Mutating an antibody Fv against a Thermoproteaceae nucleotidyl transferase domain

A histidine on one of the target's helices lies against three VH side chains of the starting antibody, while VL reaches a hydrophobic patch edged with basic residues. The target is a polymerase nucleotidyl transferase domain-containing protein from Thermoproteaceae. All structures and binding effects here are model predictions, so experiments might show something different.

Target: MDKWIEIAKAREGEIRARVKQYITERCPSADVVLFGSRARGDYHALSDWDLAIITPAGKYAVVHEEFGQAVYLPLSALNDILTSSMLILDIAHDGVLLCGKGDYWHILLKKVKEYVSEKGLIRTREGWYPAAAEQAL

Starting design: VH: EVKLEESGGGLVQPGGSMKLSCVASRFFFSFKYFNWVRQSPEKGLEWVAQINPESYNYATHYAESVKGRFTISRDDSKSSVYLQMNNLRAEDTGIYYCTGSNFNNWGQGTLVTVSA VL: DIVMTQAAPSVPVTPGESVSISCRSSKSLLKFNLFNELYWFLQRPGQSPQLLIYRADNRFSGVPDRFSGSGSGTAFTLRISRVEAEDVGVYYCMQNLQPPYTFGAGTKLELK

The predicted pose of the binder on its target:
């Protein structure tokens, strides 16, 4: 019993160190944002580390790491991503900037705010929906 | 690089008012957080107020000692941060610094003296 | 409010020596179980404070590698190896975890 608890604590510590290194390595060239349950404060020790890696250019990708997910968000593709995925809306709503200059994160926040306003979206437990369309449903 | 320059300090009587200004480089101003920090011989360094960028709806935070008397504001079009100080007290005397995000840049400070 | 304590008001040093400056917080500064939000500043005579160390152990841009930070939770240390005359001044710790952001009283580094 005690041996398994010690192994689990050591593994958690190794994952945290890996996450910290992963974040730190990307700070010079990107804005790194924590989102998901850990950013909201409703997490447990085994919860995923959900990271958004925001850059001016590059390829949109969702990469599964041992610690959780890393979502690569190039600002150059943001308009296309907004039309096909609600993940960015959740990232903007819950996200906390961990490192970087912050310029890319704040540009993303502004674009999401404009998009949500233009489409009249509200956040529900089930996702983001137009307020007028929700009434019709 | 961001350069910060405070102005507007001087001598004021207790109960008086004063407005401090801080001018920053225009690059990246509208995405930055700004703080006022003051320094006195008796209390050392004391954070006073913070204002968030537009992306956080310009949310403000204040030290308890200045709540209700001081107002931090910004004008992104002028790359400027302000501190309106009302009902000034002797303990508000000090050098007031404007600082950037995460306190990584500091101006030279402007002296505020509250004395009868 | 989080109280920041620097127990030593001053530390005398001979140039070339190494010194350590301590800081304690009344509450853990660990955020997201990842980063200690403890910052170190130097204020040289007649100058504004300047950032040396952010998040406990990261040197700010342009800071010489003879400055290093360590610690976690509530106890932190700034180490200066091979002290130079230009290192004279007052060293402050600050917590950046939550408003009101609070500073220690400072530790003055003095040449013997």
């Amino acid at each position: 019993m005690d041996k398994w608890i010690e192994i689990a604590k050591a593994r958690e510590g190794e994952i945290r160190a890996r996450v910290k290194q992963y974040i730190t390595e990307r700070c010079p060239s990107a804005d790194v944002v924590l989102f998901g349950s850990r950013a909201r404060g409703d997490y447990h020790a085994l919860s995923d580390w959900d990271l958004a890696i925001i850059t001016p250019a590059g390829k949109y990708a969702v990469v599964h790491e041992e610690f959780g997910q890393a979502v690569y968000l190039p600002l150059s593709a943001l308009n296309d991503i907004l039309t096909s995925s609600m993940l960015i809306l959740d990232i903007a709503h819950d996200g906390v900037l961990l490192c970087g200059k912050g310029d890319y994160w704040h540009i993303l926040l502004k674009k999401v705010k404009e998009y949500v306003s233009e489409k009249g979206l509200i956040r529900t437990r089930e996702g983001w929906y137009p307020a007028a369309a929700e009434q019709a449903l | 690089e961001v350069k910060l320059e405070e102005s507007g300090g001087g001598l004021v009587q207790p109960g008086g008012s004063m407005k401090l200004s801080c001018v920053a480089s225009r690059f990246f101003f509208s995405f930055k957080y700004f703080n006022w920090v003051r320094q006195s011989p008796e209390k050392g360094l004391e954070w006073v107020a913070q204002i968030n960028p537009e992306s956080y709806n310009y949310a403000t935070h204040y030290a308890e000692s200045v709540k209700g008397r001081f107002t931090i504001s910004r004008d992104d079009s002028k790359s400027s941060v302000y501190l309106q100080m009302n009902n000034l007290r002797a303990e508000d005397t000090g050098i007031y610094y404007c600082t950037g995000s995460n306190f990584n840049n500091w101006g030279q400070g402007t002296l505020v003296t509250v004395s009868a | 409010d989080i109280v920041m304590t620097q127990a030593a008001p001053s530390v005398p040093v001979t140039p070339g020596e190494s010194v350590s400056i301590s800081c304690r917080s009344s509450k853990s500064l660990l955020k997201f179980n990842l980063f200690n939000e403890l910052y170190w500043f130097l204020q040289r005579p007649g100058q504004s404070p300047q950032l040396l160390i952010y998040r406990a152990d990261n040197r700010f841009s342009g800071v010489p590698d003879r400055f290093s930070g360590s610690g976690s939770g509530t106890a932190f240390t700034l180490r200066i190896s091979r002290v130079e005359a230009e290192d004279v001044g007052v060293y402050y710790c600050m917590q950046n975890l939550q408003p009101p952001y609070t500073f220690g009283a400072g530790t003055k580094l003095e040449l013997k």

Numbering is sequential along each chain, not by an antibody scheme. Each variant is made from and compared with the parent, the best design so far.

The first variant combines VH Y33→G with VL F32→L, L34→P and F35→W, and is predicted to be strongly deleterious. In the parent, these three VL residues cover target V19, K20, I23, L34, W49, V96 and L98. The variant cannot be placed reliably, so disruption of that patch is only a plausible cause. The parent stays.

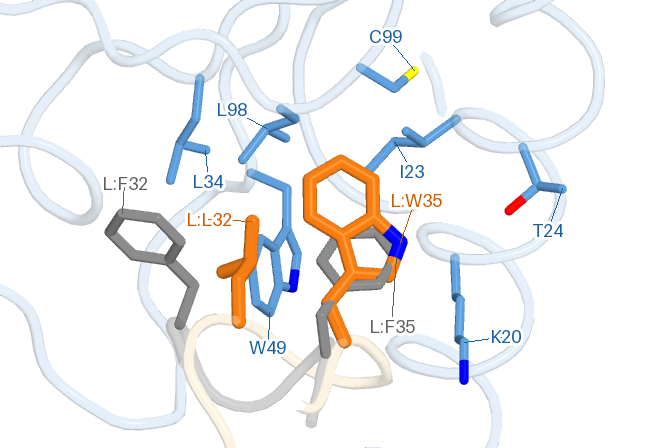
VL F32→L and F35→W are overlaid on the parent's pose near target K20, I23, W49 and L98, with old side chains gray, new ones orange and target residues blue. Dashes in these pictures mark polar contacts in a single prediction; the description keeps to bonds found in a majority of the models.

VH S30→E, F31→Y and K32→R with VL N33→E are predicted to be beneficial. Where VL N33 simply rests on target R16, the glutamate forms salt bridges with R16 and R38 and a hydrogen bond to Y43, which may outweigh the nearby like charge of target E12. VH Y31 keeps target H106 and I107 but leaves D103, VH R32 keeps the bridge to D103 but loses a bond to the K101 backbone, and VH E30 has no steady partner. VH E54 also gains a bridge to target K110. All four mutations carry forward.

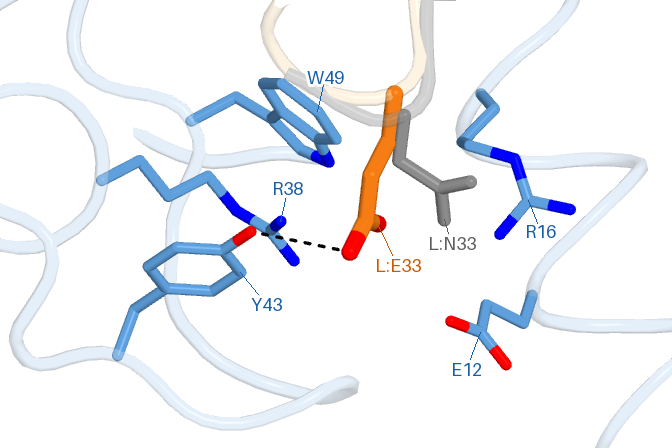
VL N33→E is shown among target E12, R16, R38 and Y43.

For VH F28→Y with N57→D, the prediction is neutral. The aspartate turns a hydrogen bond to target K113 into a salt bridge, while the ring at VH 28 stays on target D103 but leaves I107. The effects may cancel, and neither mutation is kept.

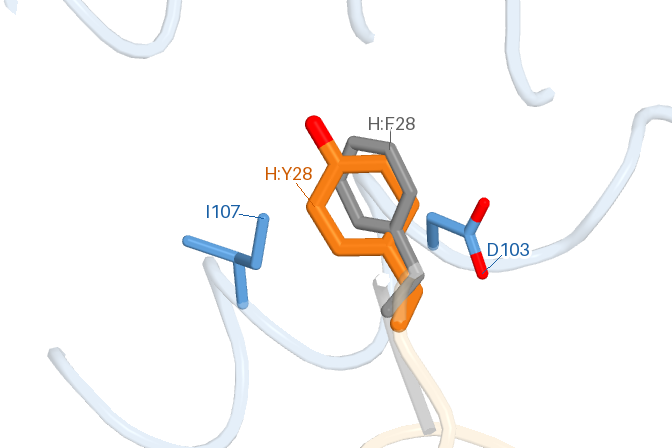
VH F28→Y is shown beside target D103 and I107.

Pairing VH F28→Y with Y56→L is also predicted to be neutral. This time VH Y28 retains both contacts. The leucine still touches target H106, giving up L109 and a hydrogen bond to W105 at no evident net cost. The parent is unchanged.

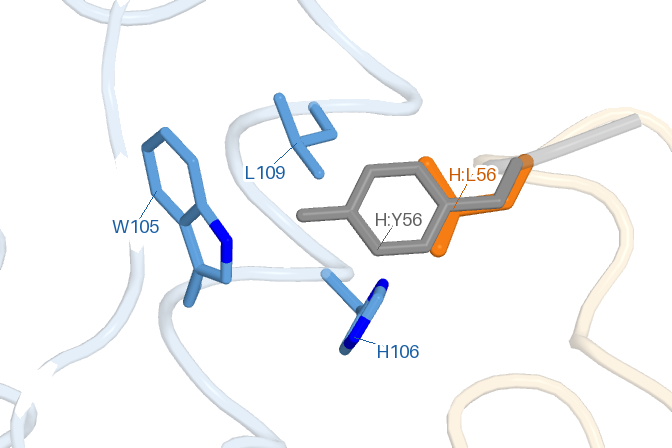
VH Y56→L is shown with target W105, H106 and L109.

VH Y56→L, N57→D and N102→H with VL F32→A are predicted to be beneficial, and form the new parent. VH L56 and D57 behave as before. VH H102, unlike the asparagine, lies against target K101 and hydrogen-bonds to its backbone. VL A32 gives up most of the phenylalanine's packing, but neighboring VL K31 gains a bond to the backbone of target L97. The smaller residue may let the loop settle differently, though no mutation can be credited alone.

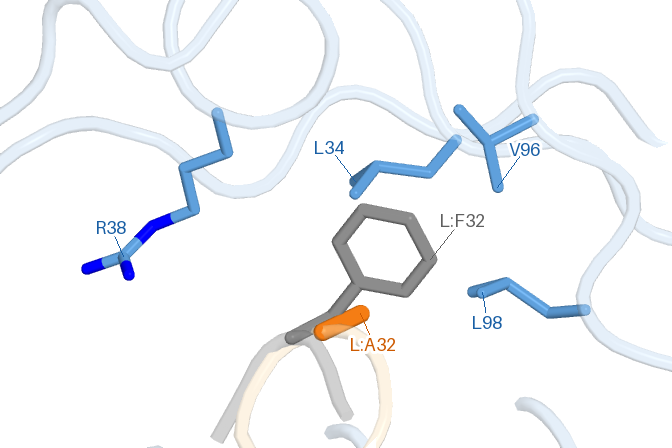
VL F32→A is shown near target L34, V96 and L98.

Next come VH F34→Y and N104→D, a pair predicted to be beneficial and carried forward. Neither position touches the target steadily, before or after. Elsewhere, the bridge from VL E33 to target R16 reappears, VL R55 loses a bond to the backbone of target L98, and VH R32 nears the like charge of target K101. These mixed shifts do not explain the gain.

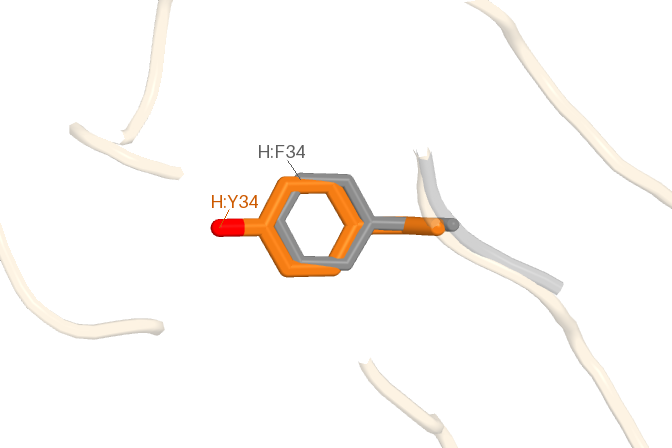
VH F34→Y is shown with no target residue close enough to draw.

VH P53→V, E54→T and S55→Y with VL F35→I are predicted to be strongly deleterious. No dependable complex emerges. Threonine cannot replace the bridge from VH E54 to target K110, and tyrosine may crowd the space that VH S55 fills among target H106, L109 and K110.

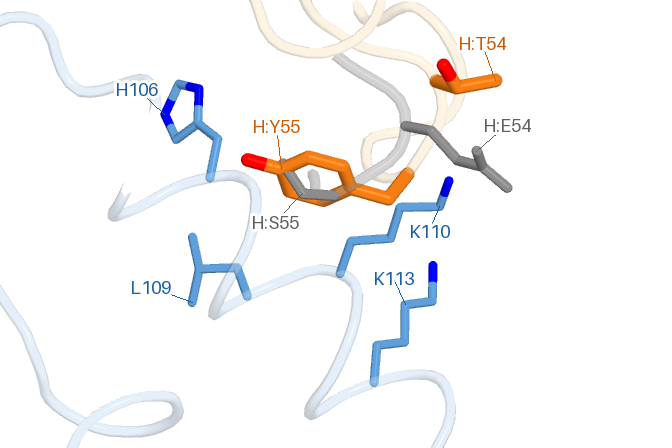
VH S55→Y and E54→T are shown with target H106, L109, K110 and K113.

With VH F28→V and VL L34→Y, the predicted effect is again highly deleterious, and the binding mode is uncertain. The parent's VL L34 nestles among target R16, V19 and W49, where a ring may not fit. Valine may also be too short to reach target D103 and I107.

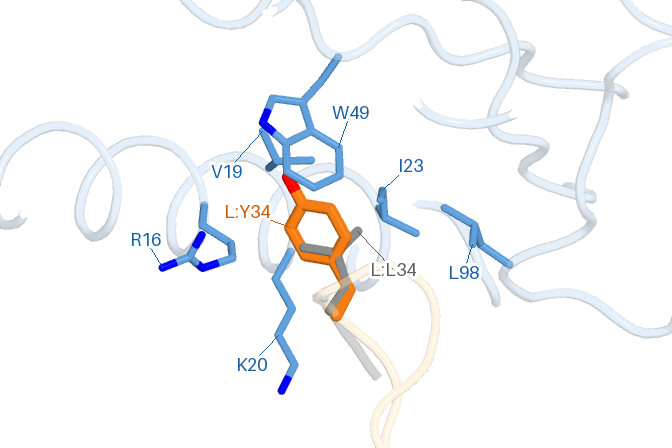
VL L34→Y is overlaid on the parent's pose near target R16, V19, K20 and W49.

A variant carrying VH F28→P, R32→Y and E54→F with VL L34→M is predicted to be severely deleterious. It removes the charges that pair with target D103 and K110 and alters two packing residues. Without a trustworthy structure, any of these could be responsible.

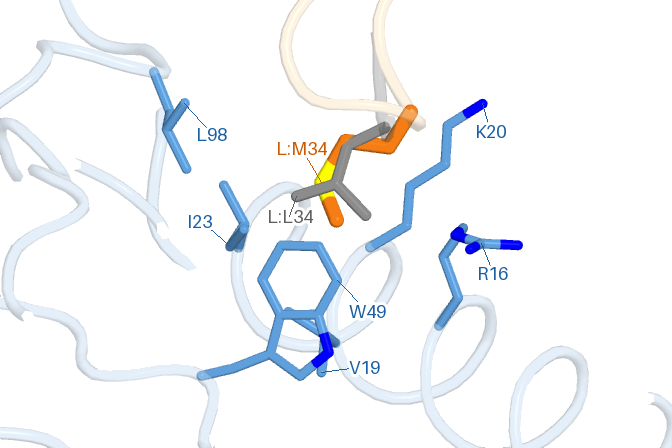
VL L34→M is shown among target R16, V19, K20 and W49.

Together, VH Y31→S, P53→V, S55→G and S101→N are predicted to be strongly deleterious. VH S31 gains hydrogen bonds to target D103 and H106, VH N101 gains one to the K101 backbone, and VH V53 still touches H106. However, the ring lying on target H106 and I107 is gone, and glycine loses the serine's bond to H106 and most of its packing. The new hydrogen bonds apparently cannot make up for a looser fit against this helix.

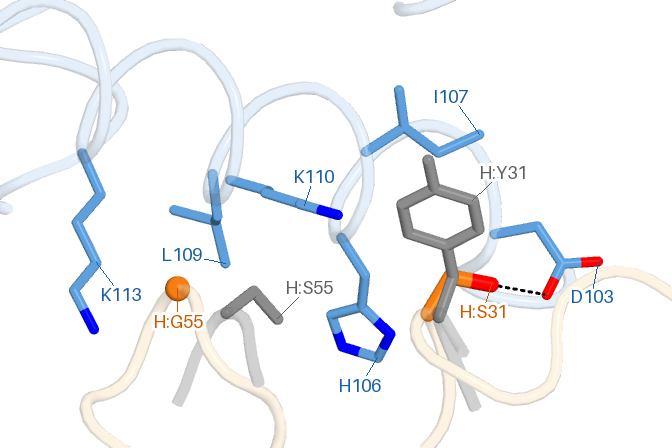
VH Y31→S and S55→G are shown along target D103, H106, I107, L109 and K110.

The combination of VH F28→Y, Y33→A, L56→R and S101→P is predicted to be beneficial and becomes the parent. VH Y28 keeps target D103 and I107, VH R56 only grazes the surface around target H106, and VH 33 and 101 remain without steady contacts. VL L34 gains packing against target K20, and VH R32 no longer sits close to target K101. The benefit may be indirect, perhaps through loop shape.

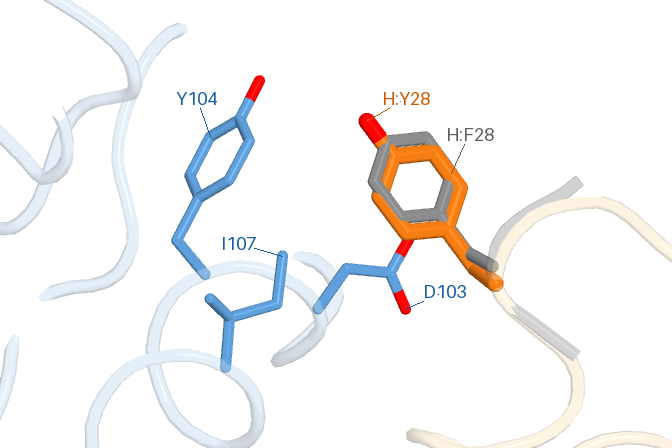
VH F28→Y is shown beside target D103, Y104 and I107.

VH P53→V and R56→E with VL E33→D and F35→Y are predicted to be highly deleterious. VL D33 keeps the bond to target Y43 but loses the bridge to R38, suggesting that reach matters as well as charge. VL Y35 holds target K20 but leaves I23 and L98. Contacts at the mutated VH positions change little, although VH S55 loses its bond to target H106.

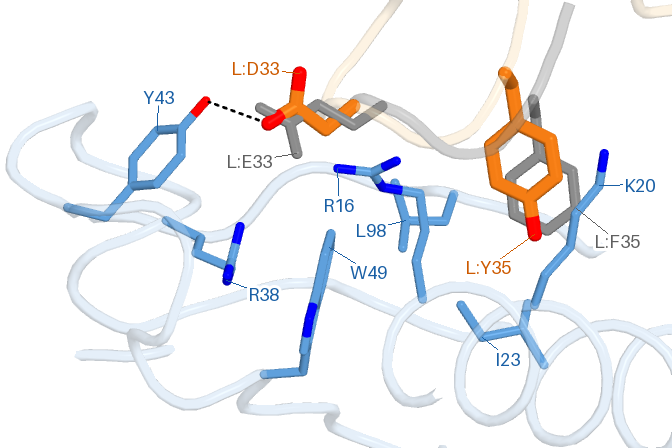
VL E33→D and F35→Y are shown with target K20, I23, R38, Y43 and L98.

For VH S55→N and D57→L with VL L34→F and F35→L, the prediction is strongly deleterious, with no reliable placement. Losing the charge that faces target K113 may contribute, as may enlarging VH 55 or swapping the two hydrophobic VL side chains.

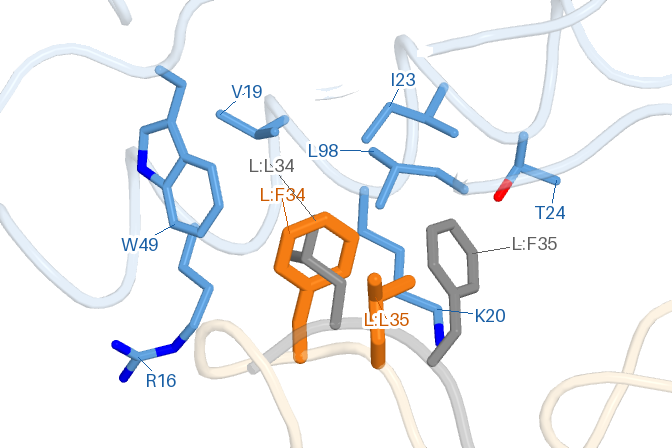
VL L34→F and F35→L are shown near target V19, K20, I23, W49 and L98.

VH S55→R with R56→S is predicted to be severely deleterious and leaves the complex unresolved. Since VH R56 only brushes the target, the likelier cause is replacing the snug serine with a long, positive side chain next to target K110.

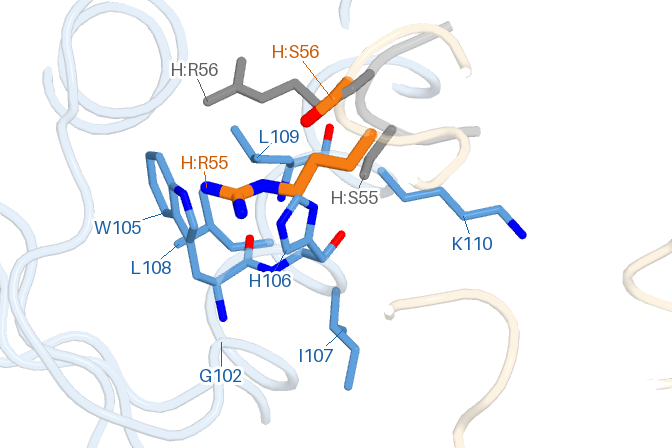
VH S55→R and R56→S are overlaid on the parent's pose near target W105, H106, L109 and K110.

Introducing VH Y28→K, Y31→Q and S55→T with VL E33→R is predicted to be strongly deleterious. The new contacts cannot be read with confidence, but the variant removes two rings from target I107 and puts a positive charge where target R38 would probably repel it.

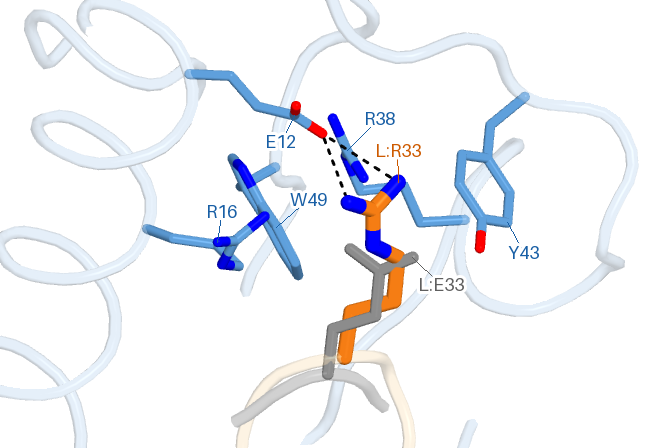
VL E33→R is shown among target E12, R16, R38 and Y43.

The best design is the parent completed by VH F28→Y, Y33→A, L56→R and S101→P, and it is predicted to bind far better than the start.

Final design: VH: EVKLEESGGGLVQPGGSMKLSCVASRFYFEYRAYNWVRQSPEKGLEWVAQINPESRDYATHYAESVKGRFTISRDDSKSSVYLQMNNLRAEDTGIYYCTGPHFDNWGQGTLVTVSA VL: DIVMTQAAPSVPVTPGESVSISCRSSKSLLKAELFNELYWFLQRPGQSPQLLIYRADNRFSGVPDRFSGSGSGTAFTLRISRVEAEDVGVYYCMQNLQPPYTFGAGTKLELK

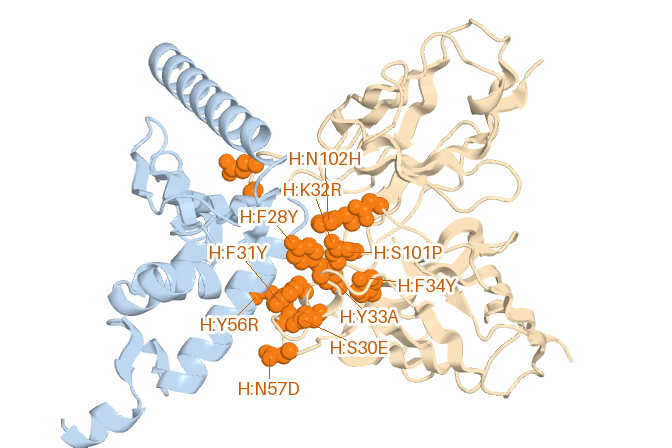
The final complex shows the target in pale blue and the binder in pale orange, with side chains that differ from the start as orange spheres.

The predictions favor a binder that holds two surfaces, although mutations made in groups leave each position's role an inference. Along the target's H106 helix, they favor aromatic rings at VH 28 and 31, proline at VH 53 and a small, hydrogen-bonding serine at VH 55. Complementary charges surround these, with VH R32 facing target D103, VH E30 and E54 facing K110, and VH D57 facing K113. VH H102 adds a bond to the backbone of target K101.

On the second surface, they favor glutamate at VL 33 for target R38 and Y43, leucine at VL 34 against target R16, K20 and W49, and phenylalanine at VL 35 against target K20, I23 and L98. VH 56 and VL 32 can do without their rings. The changes to avoid are those seen only in variants predicted to be deleterious: replacing VH S55 or P53, stripping the rings from VH 28 or 31, removing paired charges, shortening or reversing the acid at VL 33, and reshaping VL 34 or 35.